Client: The target is a DUF4123 domain-containing protein from Enterobacterales.

Target sequence: MMADELNTHLNAYGLVCGLQYERYFRKELVYEKAVVLPLFRTYPDAEIAWSGPWIIRLDAAPMYREQLLELAQKYPSVTWIKSENDIDLLASHLAQQLNVRLEDGRIALFRFYDPRVLHRIKDILAPPQREEMLQGIAEWRYSFSGSDYAIYSNAEGLAS

Starting minibinder: MKRLVDAFSGYLTPEEKKYIDKFEELSKNGTAEELKQLIKEIDDSPLPANIKRILKFIIKVYLEKR

This is the structural model for those sequences.
């Protein structure tokens, strides 16, 4: 990738709300090494990791790709990420991005895995915050109000 | 505890949010016994089991810390 002259292959990931997945399919997402990872990793969040955000490697999991396509049509619950990074690195990064320090010092949860939240936030993040959020993420896609959107790490939309 | 509530507030029905609102009120002005009673009310409610798990967990975490 820093070799520069070669295109890199991007891995395809689904980012899904575990609560909405369980509501729709009546079963919980289950950890699978290198394929299905929760992002709620520390107490107290880890105790309800089933209900939080999960990252899934879609090119290794065609059954999940089909399920997430179906789920996304039903609930605002899925976004799609392309990244050169493996799932462990991507999951670690996304897990860190869940926590936002407010002006009063409190830590808030950034629900970027909800496409409604992602859509609102993409236009108001300051450039350093946007760069931080998109680190290692080439493309982040989601549907909102019947339309499809994409956020790029080097996006012209922020400049416009 | 507001952080944990925020994880789910956007996914809850109005009926489910009613229990969150009651929890938030009791967390400011209520007793531990009132919060334990809210857990029982949630248990006895017609809410989906997965929502009951989340709501009771939120209240139990708060009670452990107070």
């Amino acid at each position: 990738m820093m070799a520069d002259e070669l295109n890199t292959h991007l891995n395809a990931y689904g980012l899904v709300c575990g609560l909405q997945y369980e509501r729709y399919f009546r079963k919980e997402l289950v950890y699978e090494k290198a394929v299905v990872l929760p992002l709620f990793r520390t107490y107290p969040d880890a105790e309800i990791a089933w209900s939080g955000p999960w990252i899934i490697r879609l090119d290794a999991a065609p059954m999940y790709r089909e399920q997430l396509l179906e789920l996304a049509q039903k609930y605002p619950s899925v976004t799609w990420i392309k990244s050169e990074n493996d799932i462990d690195l991507l999951a670690s990064h996304l897990a860190q991005q869940l926590n936002v320090r407010l002006e009063d010092g409190r830590i808030a949860l950034f629900r970027f895995y909800d496409p409604r939240v992602l859509h609102r936030i993409k236009d108001i993040l300051a450039p350093p915050q946007r760069e931080e959020m998109l680190q290692g993420i080439a493309e982040w896609r989601y549907s909102f109000s019947g339309s499809d959107y994409a956020i790029y790490s080097n996006a012209e939309g922020l400049a416009s | 505890m507001k952080r944990l509530v925020d994880a789910f507030s956007g996914y809850l029905t109005p009926e489910e949010k009613k229990y969150i609102d009651k929890f938030e009120e009791l967390s400011k002005n209520g007793t531990a016994e009132e919060l334990k009673q809210l857990i029982k009310e949630i248990d006895d409610s017609p809410l989906p089991a997965n929502i009951k798990r989340i709501l009771k967990f939120i209240i139990k975490v708060y009670l452990e810390k107070r």

Consultant: All structures and binding effects here are a model's presumably reasonable guesses, not measurements.

Client: Real talk, is F8S bad news for binding?

Consultant: Yes, predicted binding suffers. The binder's Phe8, in helix 1, rests against target Ile48 and Ser51, whereas serine only grazes Ile48. Some packing elsewhere goes too, so the ring probably helps seat the helix.

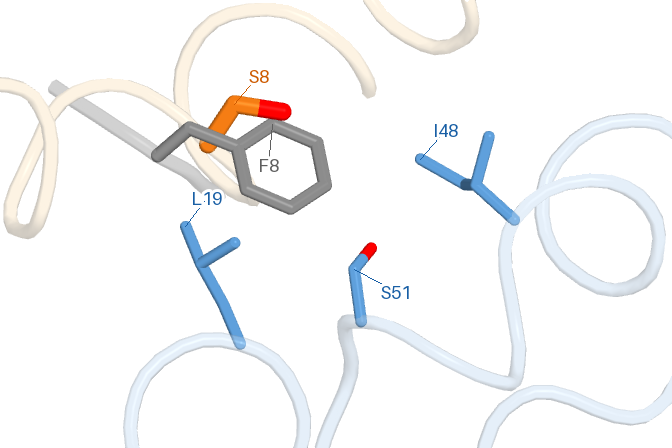
F8S near target Leu19, Ile48 and Ser51, with the old side chain gray, the new one orange and target residues blue. In every panel, a dashed line is a polar contact in that particular model; only those that persist from model to model count as bonds in the text.

Client: Does the F8H variant hold on more tightly?

Consultant: Seemingly not; its modelled grip stays similar. Histidine trades phenylalanine's packing for a hydrogen bond to target Ser51. That bond and a similarly flat ring may compensate, but without a gain, Phe8 stays.

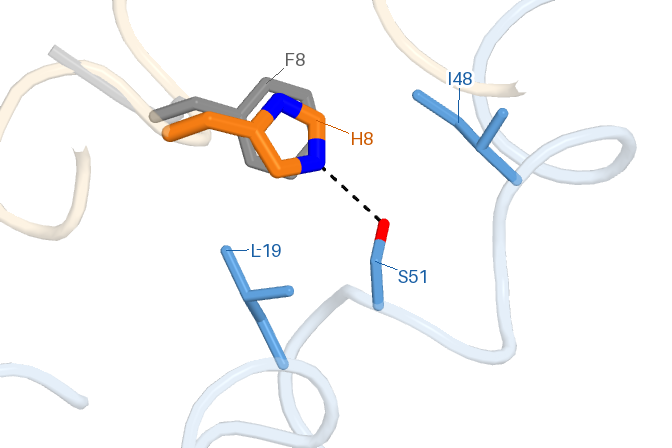
F8H beside target Leu19, Ile48 and Ser51.

Client: Is N50S an upgrade or a downgrade?

Consultant: A predicted upgrade, and it becomes the working design. In helix 4, serine keeps asparagine's hydrogen bond to target Glu22 and contact with target Trp50, but no longer presses against Glu22. Binder Ile51 now reaches target Arg23, so the shorter side chain may let the helix settle better.

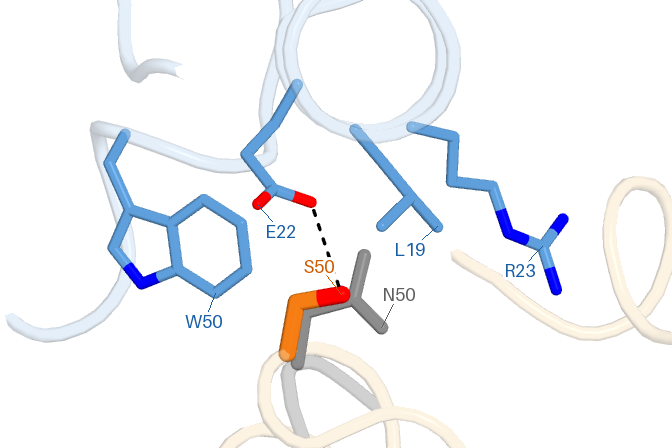
N50S among target Leu19, Glu22, Arg23 and Trp50.

Client: Is D6E bad news?

Consultant: No, the prediction is neutral, so Asp6 stays. This helix 1 position bonds to target Arg111 through the backbone, which either acid can do.

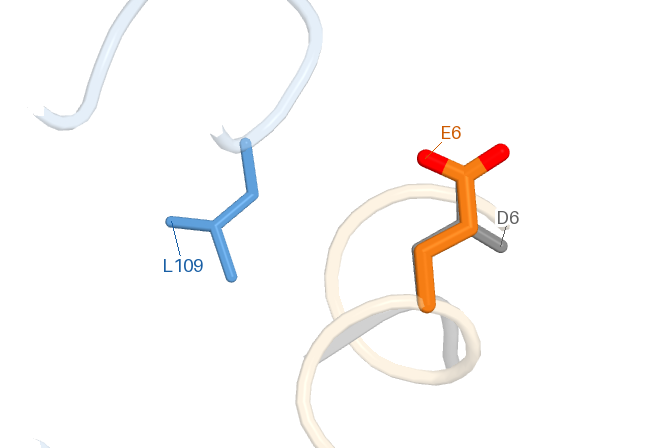
D6E next to target Leu109.

Client: Does E16Y tighten the hold?

Consultant: Seemingly not; the computed grip loosens. Glu16, in the binder's helix 2, forms a salt bridge with target Arg23, while uncharged tyrosine finds no stable partner. Binder Tyr11 also loses its backbone hydrogen bond to Arg23, suggesting that the bridge holds the arginine in place.

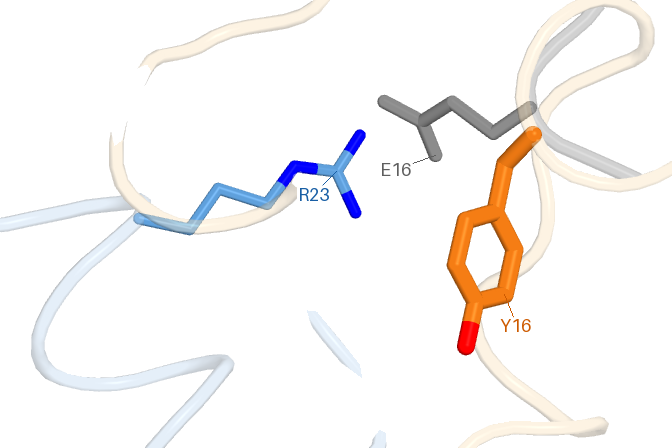
E16Y with target Arg23.

Client: Upgrade or downgrade for R3L?

Consultant: A predicted downgrade. Arg3, in the binder's helix 1, forms a salt bridge with target Asp45, hydrogen-bonds to Asn99 and lies along the strand around Ala108. Leucine retains some strand contact but cannot make those polar links.

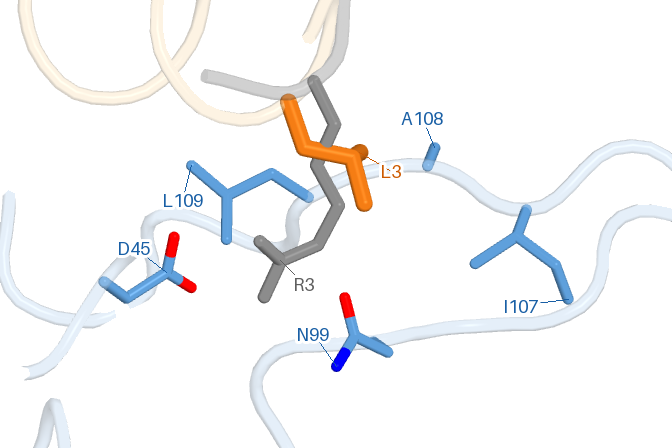
R3L near target Asp45, Asn99 and Ile107 to Leu109.

Client: Does R3Y spell trouble?

Consultant: Yes, modelled binding suffers, even though tyrosine hydrogen-bonds to target Asp45 and Asn99 and covers the strand. Like leucine, it lacks the positive charge, so the salt bridge probably matters. Arg3 stays.

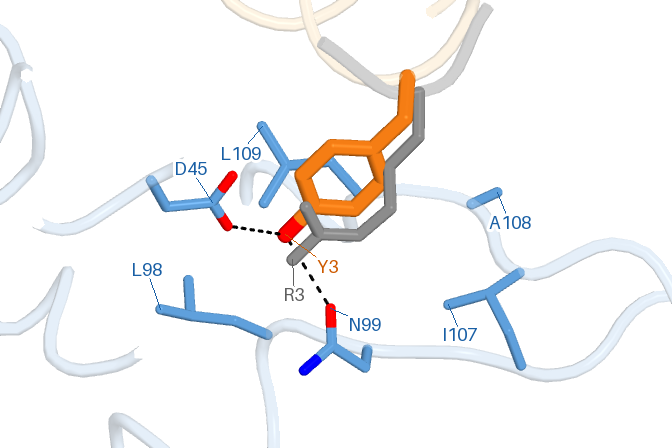
R3Y near target Asp45, Asn99 and Ile107 to Leu109.

Client: Does the D6Q candidate grip more firmly?

Consultant: Seemingly not; its predicted grip is similar, and it is set aside. Glutamine keeps the backbone bond to target Arg111 and adds a hydrogen bond to the backbone of Leu109. However, binder Lys2 comes near target Arg106, and their like charges may offset that.

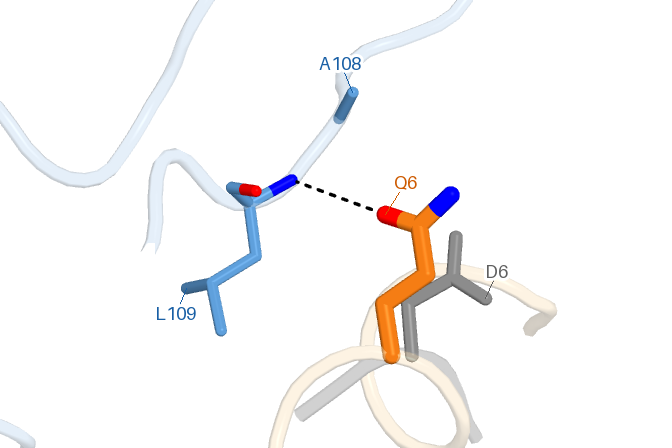
D6Q beside target Ala108 and Leu109.

Client: Is Y11F a step up or down?

Consultant: A predicted step up, and it joins the working design. Without its hydroxyl, this helix 1 ring still nestles among target Cys17, Gln20, Tyr113 and Asp114, and now meets Arg111 too. The backbone bond to target Arg23 survives, while binder Ala7 gains contact with target Leu109 and a backbone bond to Tyr113. The less polar ring may simply fit this pocket better.

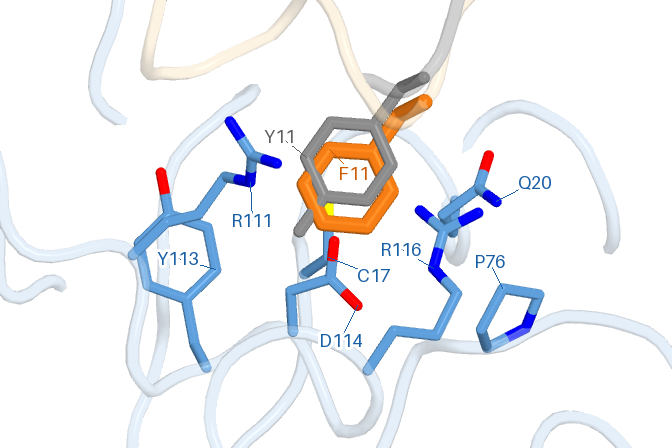
Y11F among target Cys17, Gln20, Arg111, Tyr113 and Asp114.

Client: Is D6F bad for binding?

Consultant: No, the computed effect is neutral. The ring leans on target Arg111 and the backbone bond persists, though binder Leu4 and Ala7 lose some packing. The backbone seems to be what counts here, and Asp6 stays.

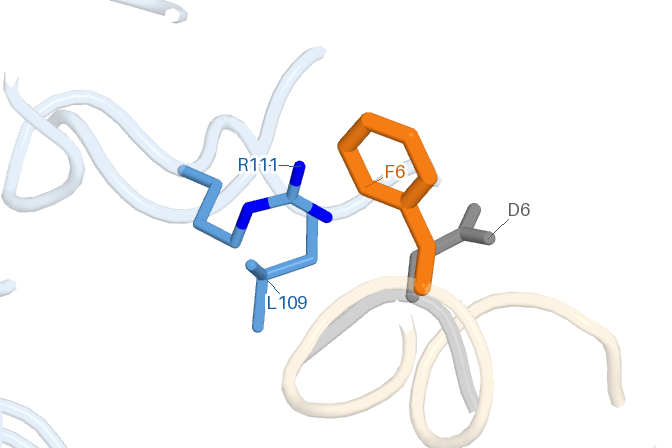
D6F beside target Leu109 and Arg111.

Client: Does S9K/R53E/E64R hold on more tightly?

Consultant: Seemingly yes; predicted binding rises, making this the working design. In helix 4, Arg64 keeps glutamate's hydrogen bond to target Tyr43 and adds a salt bridge with Glu47. Binder Glu53 stays against target Trp50 and gains a hydrogen bond to it, but replaces arginine's salt bridge to target Glu28 with nearby like charges. In helix 1, Ser9 only brushes target Arg111, and lysine has no lasting contact. The new bridge plausibly helps, but no mutation can be credited alone.

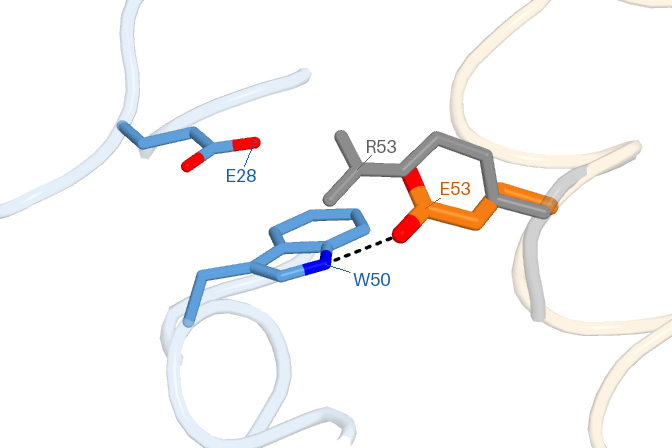
R53E with target Glu28 and Trp50.

Client: Is F57H an upgrade or a downgrade?

Consultant: Neither; a sideways move in the prediction. Phe57, in the binder's helix 4, covers target Pro44, Glu47 and Ile48. Histidine still touches Glu47 and Ile48 and hydrogen-bonds to the Pro44 backbone, apparently an even trade. Phe57 stays.

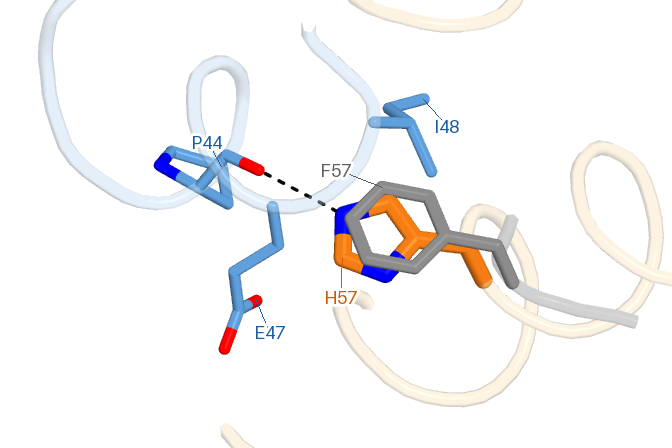
F57H near target Pro44, Glu47 and Ile48.

Client: Is F8H/F57V/R64E bad news?

Consultant: Yes, expected binding suffers. Binder His8 touches target Ile48 and bonds to Ser51, but valine at 57 no longer reaches target Pro44. Glutamate at 64 loses both the bridge to target Glu47 and the bond to Tyr43. F8H alone is neutral in the starting design, which casts suspicion on the other mutations without separating them.

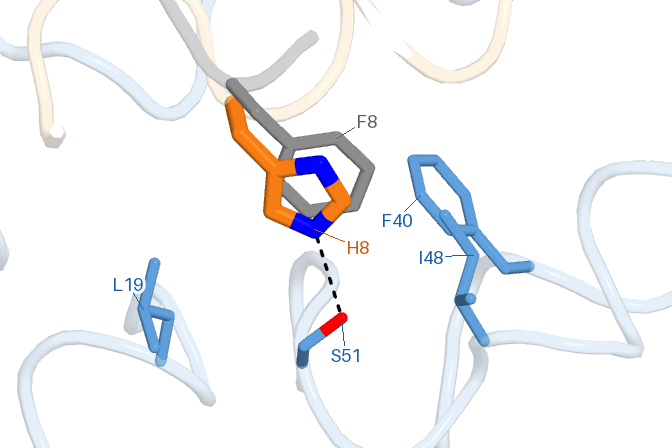
F8H among target Leu19, Phe40, Ile48 and Ser51.

Client: Does I51D/F57R/R64H strengthen the grip?

Consultant: Seemingly not; the modelled grip loosens greatly. Along helix 4, Asp51 swaps isoleucine's contact with target Leu19 for a salt bridge to Arg23. Binder Arg57 leaves the target's Pro44 patch for Trp50 and bridges to Glu22 and Glu28, while binder His64 has no steady partner. The binder appears to shift, and the new salt bridges seem unable to replace what is lost.

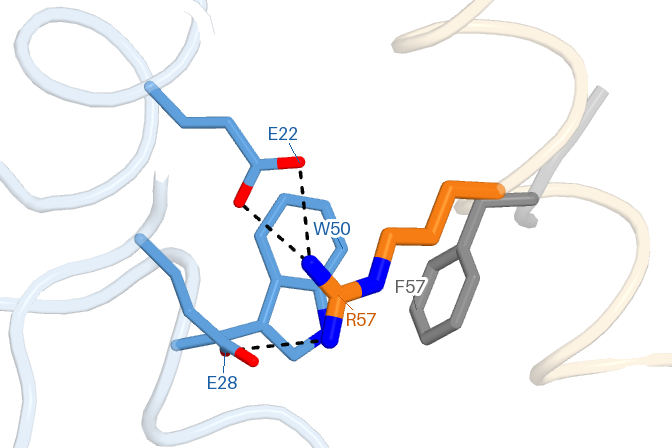
F57R with target Glu22, Glu28 and Trp50, the old binder laid onto the new pose.

Client: Is I51V a move up or down?

Consultant: Neither, by prediction, so Ile51 stays. The smaller valine loses contact with target Leu19 and only skims Arg23, suggesting that this bit of packing is dispensable.

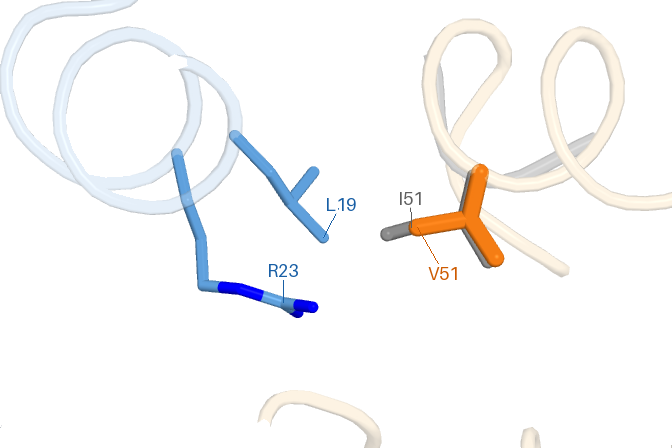
I51V beside target Leu19 and Arg23.

Client: Does F8V/L12F/R64L hurt binding?

Consultant: Yes, predicted binding suffers badly. In a binder loop, Phe12 settles against target Leu19, which leucine hardly reaches. But valine at 8 only grazes target Ile48 and Ser51, and leucine at 64 gives up the links to target Tyr43 and Glu47. Either loss could contribute.

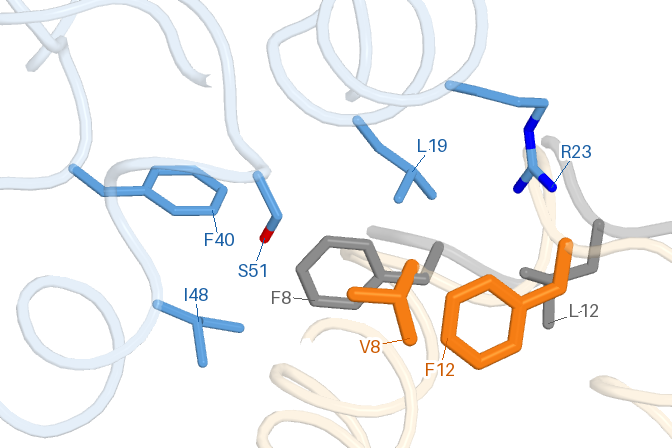
F8V/L12F near target Leu19, Arg23, Phe40, Ile48 and Ser51.

Client: Does the F8M candidate hold tighter?

Consultant: Seemingly not; its computed grip is far looser. Methionine meets target Leu19 instead of Ile48 and Ser51. Binder Ala7 loses its bond to target Tyr113, and binder Glu53 parts from target Trp50. A flexible hydrophobic chain apparently cannot stand in for a ring.

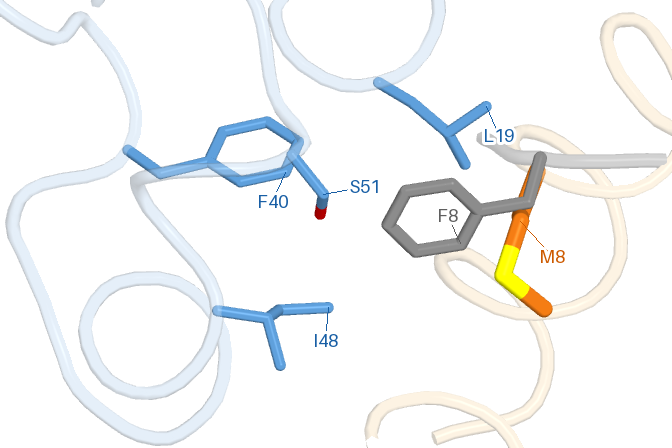
F8M among target Leu19, Phe40, Ile48 and Ser51.

Client: And G10R, upgrade or downgrade?

Consultant: A large predicted downgrade. Gly10, in the binder's helix 1, makes a backbone hydrogen bond to target Arg116. The variant cannot be placed reliably, so its contacts offer no explanation. Crowding or repulsion from nearby target arginines is only a guess.

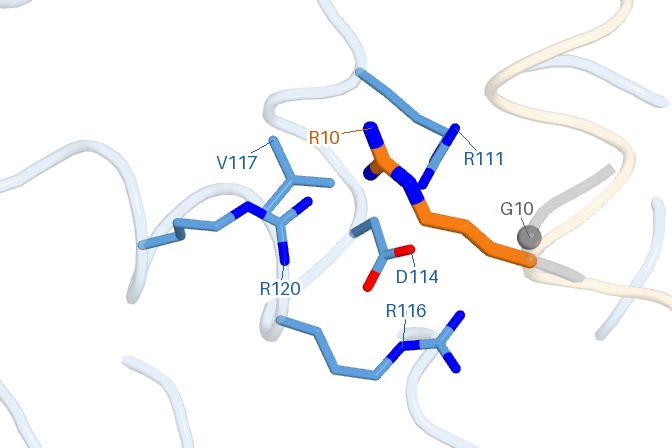
G10R laid onto the earlier design's pose, near target Arg111, Asp114, Arg116, Val117 and Arg120.

Client: Which design comes out best overall?

Consultant: The one carrying S9K/Y11F/N50S/R53E/E64R. It is predicted to bind far better than the start, with a confidently modelled interface.

Final sequence: MKRLVDAFKGFLTPEEKKYIDKFEELSKNGTAEELKQLIKEIDDSPLPASIKEILKFIIKVYLRKR

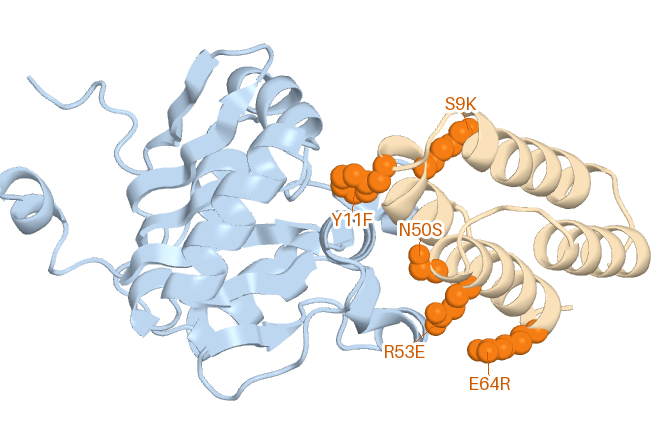
The final complex, with the target pale blue, the binder pale orange and side chains that differ from the start as orange spheres.

Client: So what does this target want from a binder?

Consultant: In helix 1, the predictions favor arginine at 3 for target Asp45 and Asn99, a flat ring at 8 by target Ile48 and Ser51, glycine at 10, and phenylalanine at 11 in the pocket around target Tyr113. In helix 2, they favor an acid at 16 facing target Arg23.

In helix 4, they favor a small hydrogen-bonding residue at 50 for target Glu22. A ring at 57 and arginine at 64 near target Glu47 also look useful, though that rests largely on combined mutations. Binder Ile54 and Val61 supply hydrophobic contact with target Leu19 and Pro44 respectively, but are untested.

Binder position 6 tolerates varied side chains, and 51 accepts valine. The predictions argue against removing the charges at 3 and 16, losing the ring at 8, putting arginine at 10, or assuming that extra salt bridges will make up for lost packing.